Engineer: The target is a putative antibiotic biosynthesis monooxygenase from bacteria.

Target sequence: MIVMIVVRITLNVRAEKQMELLQTLLSLIEPVKKEKGCKSYAIFCDIKDKNSFCIMEEWTTQKDLNRHLKSLRFGVLLGTKPLLQKPPIVRIHTKAGVQGMAAVEEARAQGGE

Starting binder sequence: MKYDFSSPKDRKKALKEAKKMLKELKKSPGYDEDAEFYSNLIDQYEEEGDSDKNILRHLYNIVKYMYEDYKKEKEAQ

Predicted structure:
Amino acid sequence: MIVMIVVRITLNVRAEKQMELLQTLLSLIEPVKKEKGCKSYAIFCDIKDKNSFCIMEEWTTQKDLNRHLKSLRFGVLLGTKPLLQKPPIVRIHTKAGVQGMAAVEEARAQGGE
Amino acid sequence: MKYDFSSPKDRKKALKEAKKMLKELKKSPGYDEDAEFYSNLIDQYEEEGDSDKNILRHLYNIVKYMYEDYKKEKEAQ
């Protein structure tokens, strides 16, 4: 199976909000894994920094990723910002190169278009 | 916990409260962009007919957290 796109998301949570972030992220795993084109969805926590979380996503096609980026569940992920020390960091790795949050914002602004 | 998110009635109450808090936050510099983002998420939740209690609990908790933070900052001034 060829994985076309890898998404890496870094979340630095406020110390007192770790459990709320974790509960939210855990609730996203099964719904996102059921989305068309999702090949993996995994959550990691830095062993030496319990405030640092990373989400790794693998997607088959740009079309399926764009649908995910527009989804309520990706919006919920971005919406964890008030729990964080700094804004979410998103990196999208495709054959064409690396994109960041601007690509996410563009995809979400297009809505159903 | 103020609401039982397994209850459809409590989910409706939580949504109404969240919208009320967001209306006030949208008028407040420093909170208006986040409040607009969350208003759009709530609209999307309702439009999709989503009944996922975990999503709604998250949406409500974050809006409440922002509102409480807003109130603390307002009182400190």

Analyst: Every structure and outcome here is a computed prediction, with no measured affinity behind it.

Engineer: The binder's L41, in helix 2, rests against the target's G75. I'd expect L41V to impair recognition. True?

Analyst: True, predicted recognition suffers, so the starting design remains the running best. Valine still touches G75, but glycine has no side chain to meet it halfway, and the longer leucine probably fills that space better.

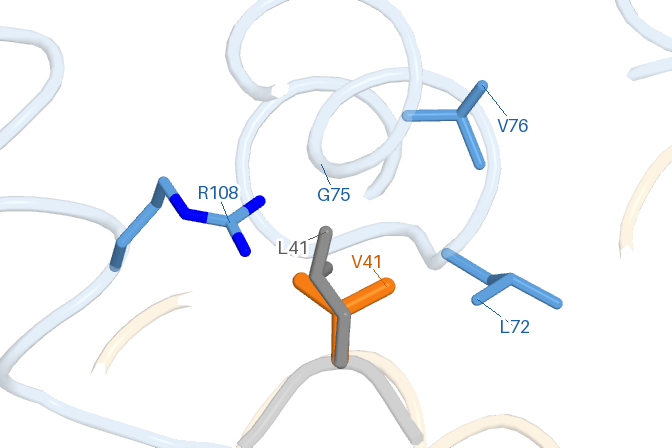
L41V, with the old side chain gray, the new one orange, and target residues including L72, G75 and V76 blue. Throughout, dashed lines are the polar contacts of just the one model drawn; the text goes by what most predictions agree on, which may be fewer bonds.

Engineer: In binder helix 3, Y65 lies against the target's K17 and P82. Does Y65F improve complementarity?

Analyst: No, predicted binding worsens, and the mutation is dropped. Phenylalanine keeps both contacts, so they don't explain what removing the hydroxyl costs.

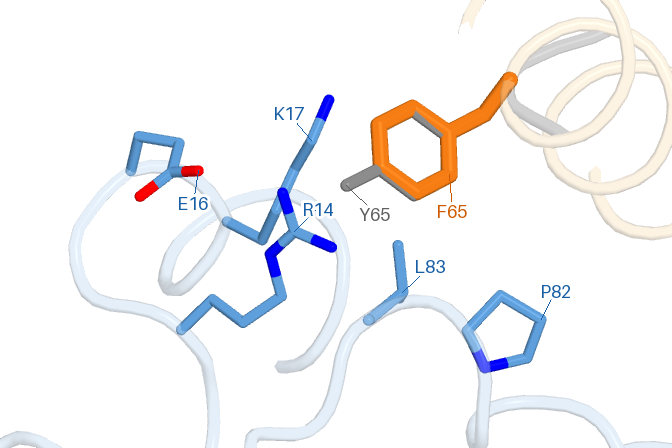
Y65F with target residues R14, E16, K17, P82 and L83.

Engineer: The binder's L59, also in helix 3, only grazes the target's V76. Does L59I give stronger binding than the running best?

Analyst: Yes, stronger binding is predicted, and this variant becomes the running best. I59 has no lasting contact with the target, but the binder's L41 now reaches the target's L72. The branched side chain may help indirectly, by adjusting how the helices sit together.

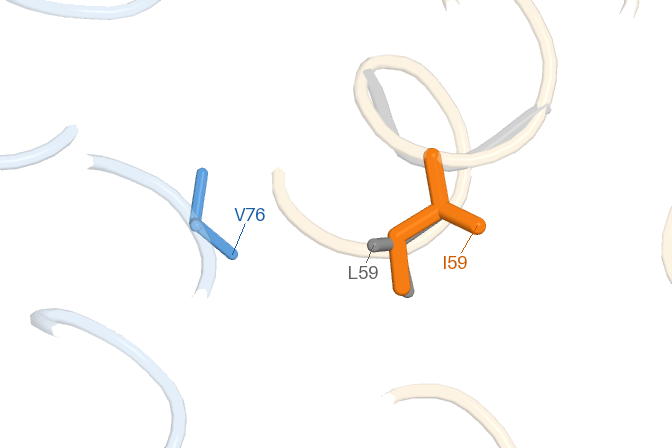
L59I with target residue V76.

Engineer: E48, in binder helix 2, just brushes the target's L72. Suppose I say E48Q impairs recognition. True?

Analyst: True in the prediction, so E48 stays. Glutamine brushes L72 just as lightly, while the binder's H58 loses its packing with the target's V76. Removing the charge may shift the binder, though the local contact offers no explanation.

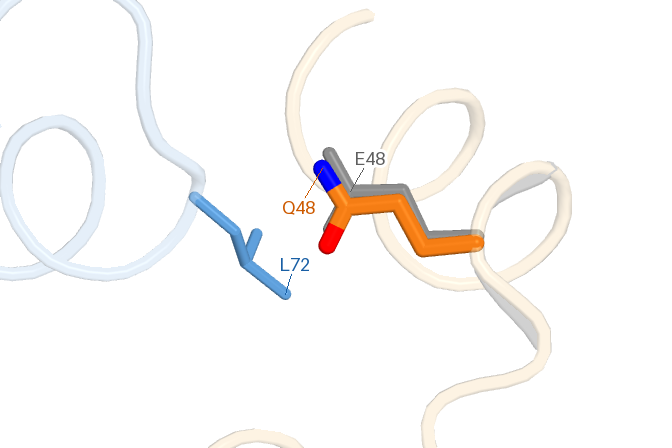
E48Q with target residue L72.

Engineer: F37, in binder helix 2, covers the target's G75, L78 and G79. Does F37I make a better fit?

Analyst: No, predicted binding is far worse, and F37 stays. Isoleucine holds none of those contacts. The binder's E48 gains contact with the target's L72, but L41 and D50 lose theirs, and D52 loses its salt bridge to the target's R73. A flat ring probably suits the backbone exposed by these glycines much better than a short, branched side chain.

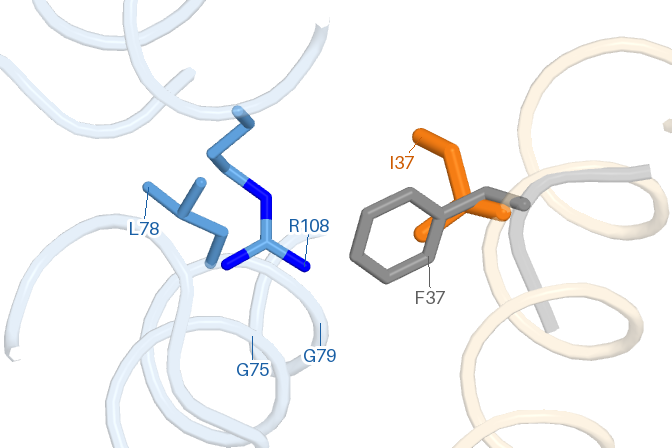
F37I with target residues G75, L78 and G79.

Engineer: The binder's I62, in helix 3, sits against the target's P82 and L83. Does I62T strengthen binding?

Analyst: Yes, the prediction is stronger, and I62T joins L59I in the running best. Threonine keeps only the P82 contact, while the binder's H58 gains packing with the target's T80. A more polar side chain may suit this spot near the target's backbone.

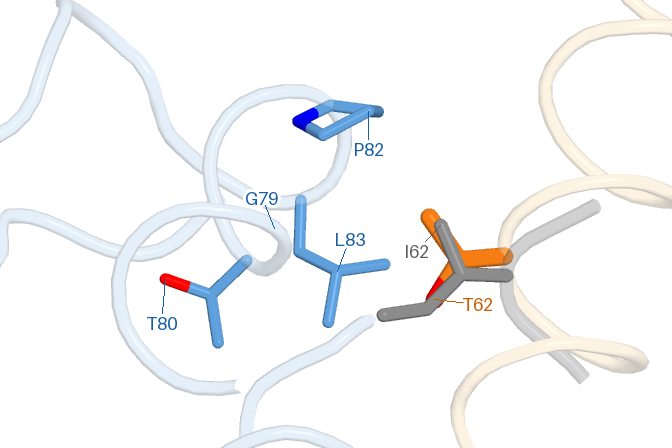
I62T with target residues G79, T80, P82 and L83.

Engineer: D50, in a binder loop, touches the target's L72 and forms a salt bridge with R73. D50V would impair recognition: true?

Analyst: True, modelled recognition declines, so aspartate is kept. Valine holds neither contact, although the binder's E48 moves against L72. Aspartate probably suits both the loop's shape and the nearby positive charge better.

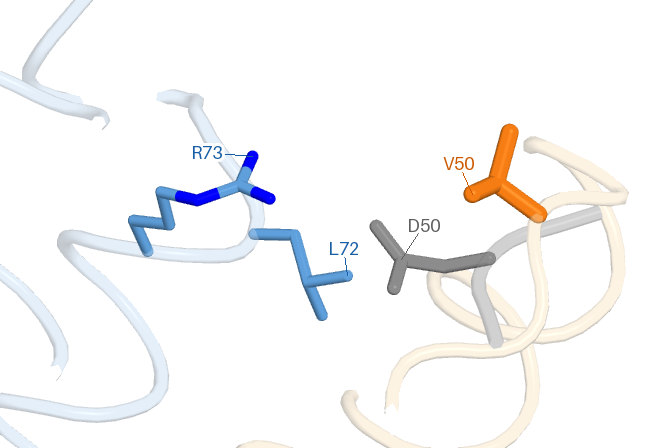
D50V with target residues L72 and R73.

Engineer: Back to the binder's F37, lying over the target's G75, L78 and G79. Does F37Q improve complementarity?

Analyst: No, binding is predicted to worsen, and the variant is set aside. Glutamine finds no stable contact. A flexible polar side chain seems a poor substitute for the ring's broad surface.

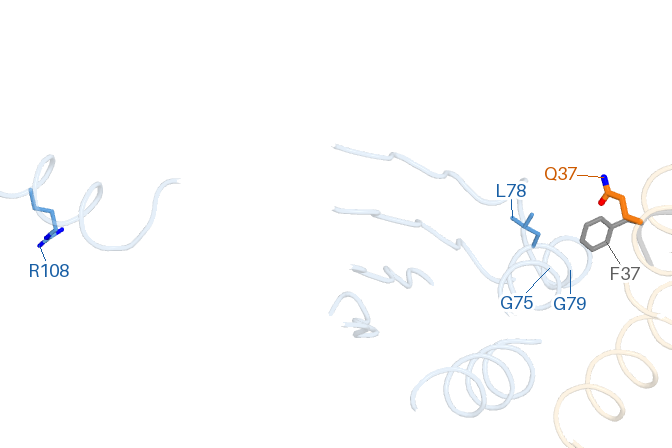
F37Q with target residues G75, L78 and G79.

Engineer: N61, in binder helix 3, touches and hydrogen-bonds to the target's E20. Does N61D bind more strongly than the running best?

Analyst: No, predicted binding about matches it, so N61 remains. The hydrogen bond gives way to a close approach of negative charges, while the binder's D34 gains packing with the target's K81. That gain may offset the repulsion, or the site may simply be forgiving.

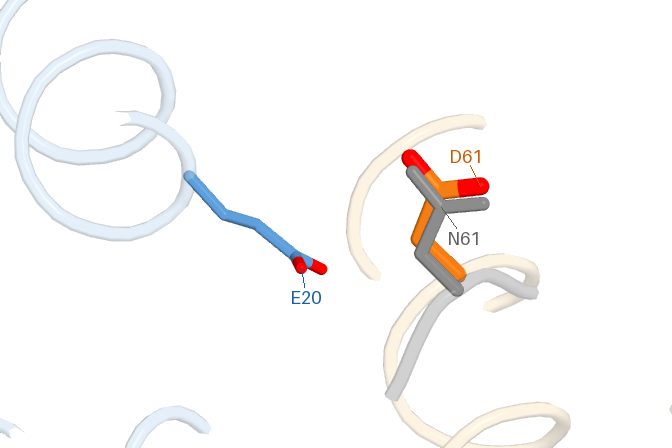
N61D with target residue E20.

Engineer: The binder's Y38, in helix 2, rests on the target's G79 and hydrogen-bonds to its backbone. Is it true that Y38Q would impair recognition?

Analyst: Not true; predicted recognition improves, and Y38Q enters the running best. Glutamine keeps the hydrogen bond without the ring's packing. The binder's D34 now touches the target's P82 and Y65 hydrogen-bonds to the target's E16, though H58 loses a hydrogen bond to the target's V76 backbone. A slimmer donor may let neighbouring residues settle better.

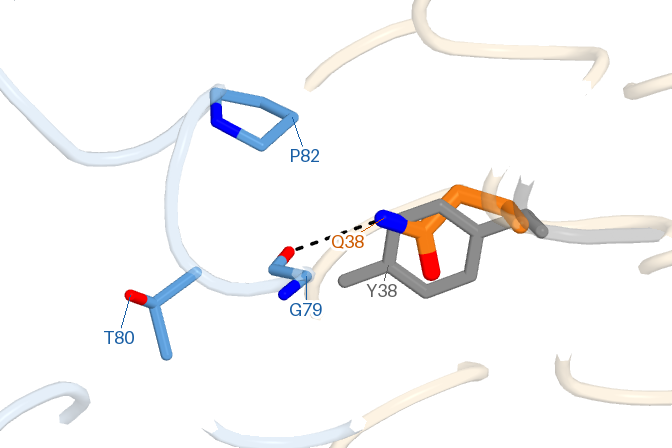
Y38Q with target residues G79, T80 and P82.

Engineer: The binder's F37 still spans the target's G75, L78 and G79. Does F37L fit that surface better?

Analyst: No, computed binding worsens, so phenylalanine stays. Leucine reaches L78 but neither glycine. Together with the isoleucine and glutamine variants, this suggests that the ring's shape matters and that hydrophobicity alone is not enough.

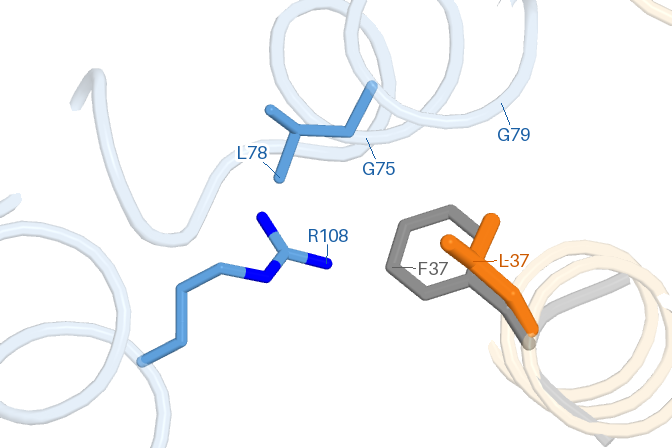
F37L with target residues G75, L78 and G79.

Engineer: I55, in binder helix 3, nestles among the target's L72, R73 and V76. Does I55L bring stronger binding?

Analyst: No, the prediction is level with the running best, which keeps I55. Leucine makes the same contacts, and the binder's I59 reaches V76. The binder's D50 and D52 lose their salt bridges to R73, and D50 leaves L72. Either hydrophobic shape seems to serve, and those loop contacts may not be essential.

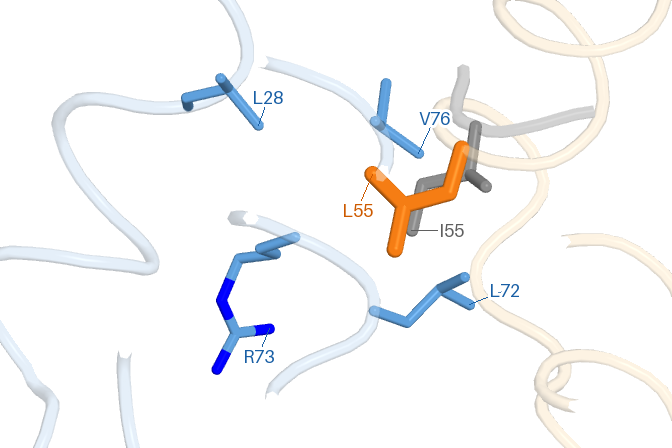
I55L with target residues L72, R73 and V76.

Engineer: The binder's R57, in helix 3, now only skims the target's E20 and Q23. My claim is that R57M impairs recognition. True?

Analyst: Not true; predicted recognition holds about steady, and the running best is unchanged. Methionine makes no lasting contact. The binder's salt bridges to the target's R73 disappear, as does N61's packing with E20. Arginine probably contributes little from this edge position.

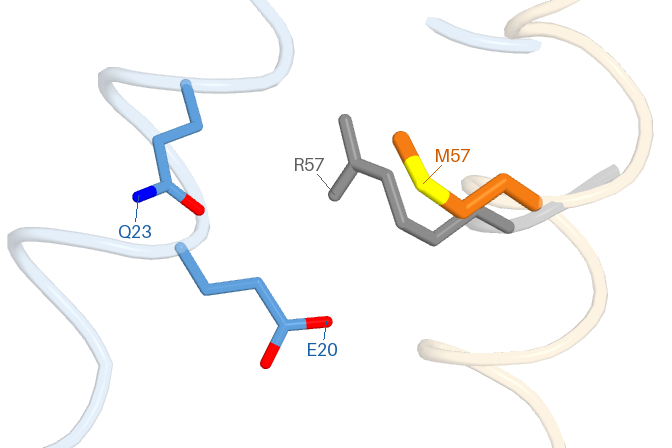
R57M with target residues E20 and Q23.

Engineer: Y45, in binder helix 2, leans on the target's L72. Does Y45F improve complementarity?

Analyst: No, predicted binding is essentially unchanged, and Y45 is retained. Phenylalanine meets L72 too, which suggests that the ring supplies the contact and the hydroxyl adds little.

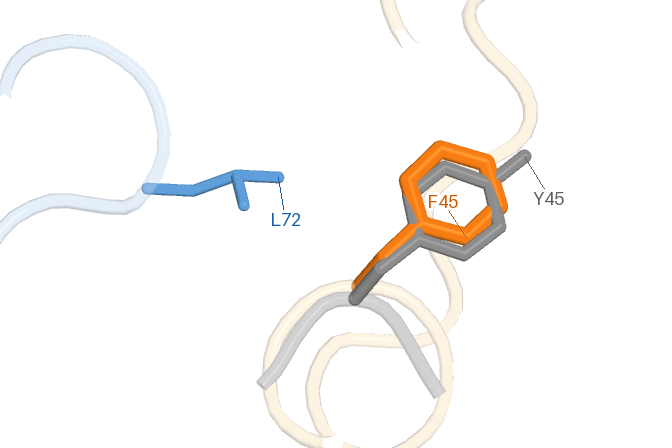
Y45F with target residue L72.

Engineer: The binder's M66, in helix 3, contacts the target's P82. Does M66W outdo the running best?

Analyst: No, modelled binding weakens, so M66 stays. Tryptophan still touches P82, and the binder's D69 gains a salt bridge to the target's R14. However, the binder's D34 loses P82, and D50 loses the target's L72 and R73. The bulky ring may push the binder out of position.

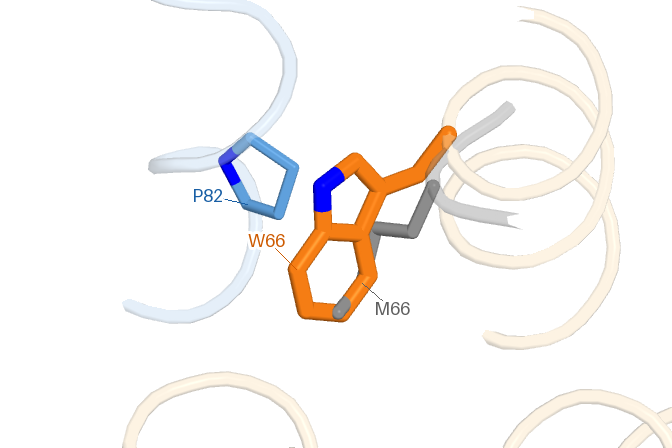
M66W with target residue P82.

Engineer: The binder's Y65 now hydrogen-bonds to the target's E16 and lies against K17, P82 and L83. In this setting, Y65F would impair recognition. True?

Analyst: Not true; recognition is predicted to stay about level, and Y65 remains. Phenylalanine gives up the hydrogen bond, keeps the packing and adds the target's R14, which may compensate. The same mutation hurt the starting design, so its effect seems to depend on the rest of the binder.

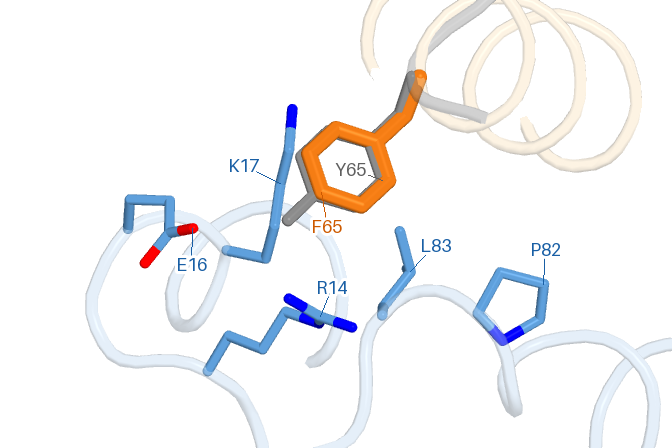
Y65F with target residues R14, E16, K17, P82 and L83.

Engineer: The binder's T62 touches the target's P82. Does T62H improve the fit?

Analyst: No, predicted binding is much the same, so T62 stays. Histidine hydrogen-bonds to the target's T24 and G79 backbone and contacts G79, T80 and L83. The binder's Y65 trades its bond to the target's E16 for packing with E20, and D69 pairs with the target's R14, while the D34 contact with P82 and the D50 bridge to R73 vanish. Gains and losses apparently balance, and polarity may matter more here than size.

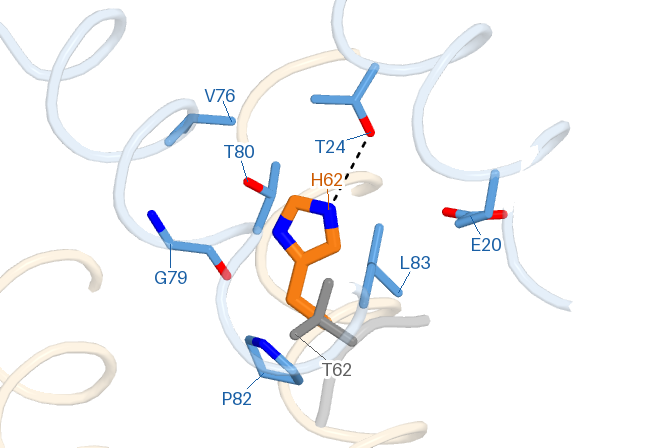
T62H with target residues including T24, G79, T80, P82 and L83.

Engineer: The binder's N61 still touches and hydrogen-bonds to the target's E20. With Q38 now present, does N61D strengthen binding?

Analyst: No, it again roughly matches the running best in the prediction, and is not adopted. Aspartate has no stable target contact, and the binder's D50, D52 and I55 all lose the target's R73. The contacts don't explain the lack of a penalty, but the bond to E20 looks dispensable.

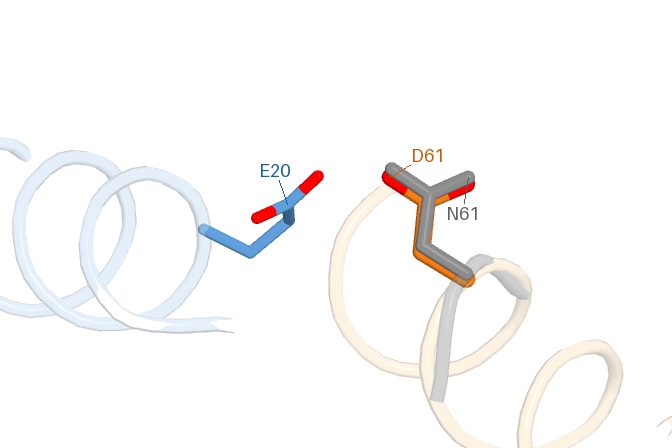
N61D with target residue E20.

Engineer: Which design is best overall?

Analyst: The one carrying L59I, I62T and Y38Q. It is predicted to bind far better than the starting design, with a confidently modelled interface.

Final binder sequence: MKYDFSSPKDRKKALKEAKKMLKELKKSPGYDEDAEFQSNLIDQYEEEGDSDKNILRHIYNTVKYMYEDYKKEKEAQ

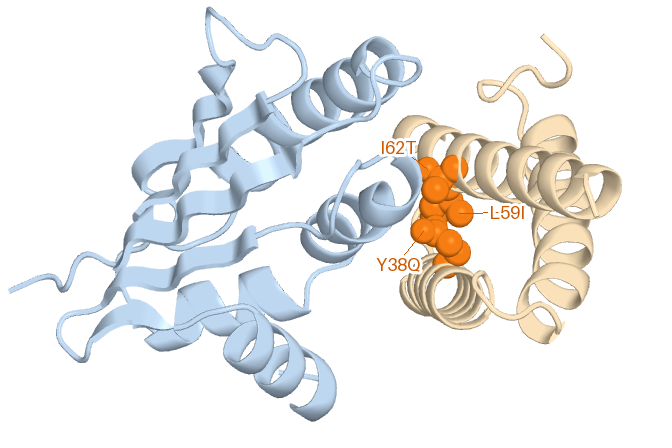
The final complex, with the target pale blue, the binder pale orange, and side chains that differ from the start as orange spheres.

Engineer: What does this target want from a binder?

Analyst: Above all, the predictions favor an aromatic ring at binder position 37, over the target's G75, L78 and G79, with leucine at 41 and a slim hydrogen-bond donor at 38 facing the G79 backbone. Around the target's L72, they accept tyrosine or phenylalanine at 45 and isoleucine or leucine at 55, and prefer acidic residues at 48 and 50. Around its P82, they favor a polar residue at 62, tyrosine at 65 and methionine at 66. Isoleucine at 59 seems to help indirectly, while 57 and 61 tolerate the changes tried. The predictions argue against losing the ring at 37, shortening 41, removing the charge at 48 or 50, and putting tryptophan's bulk at 66.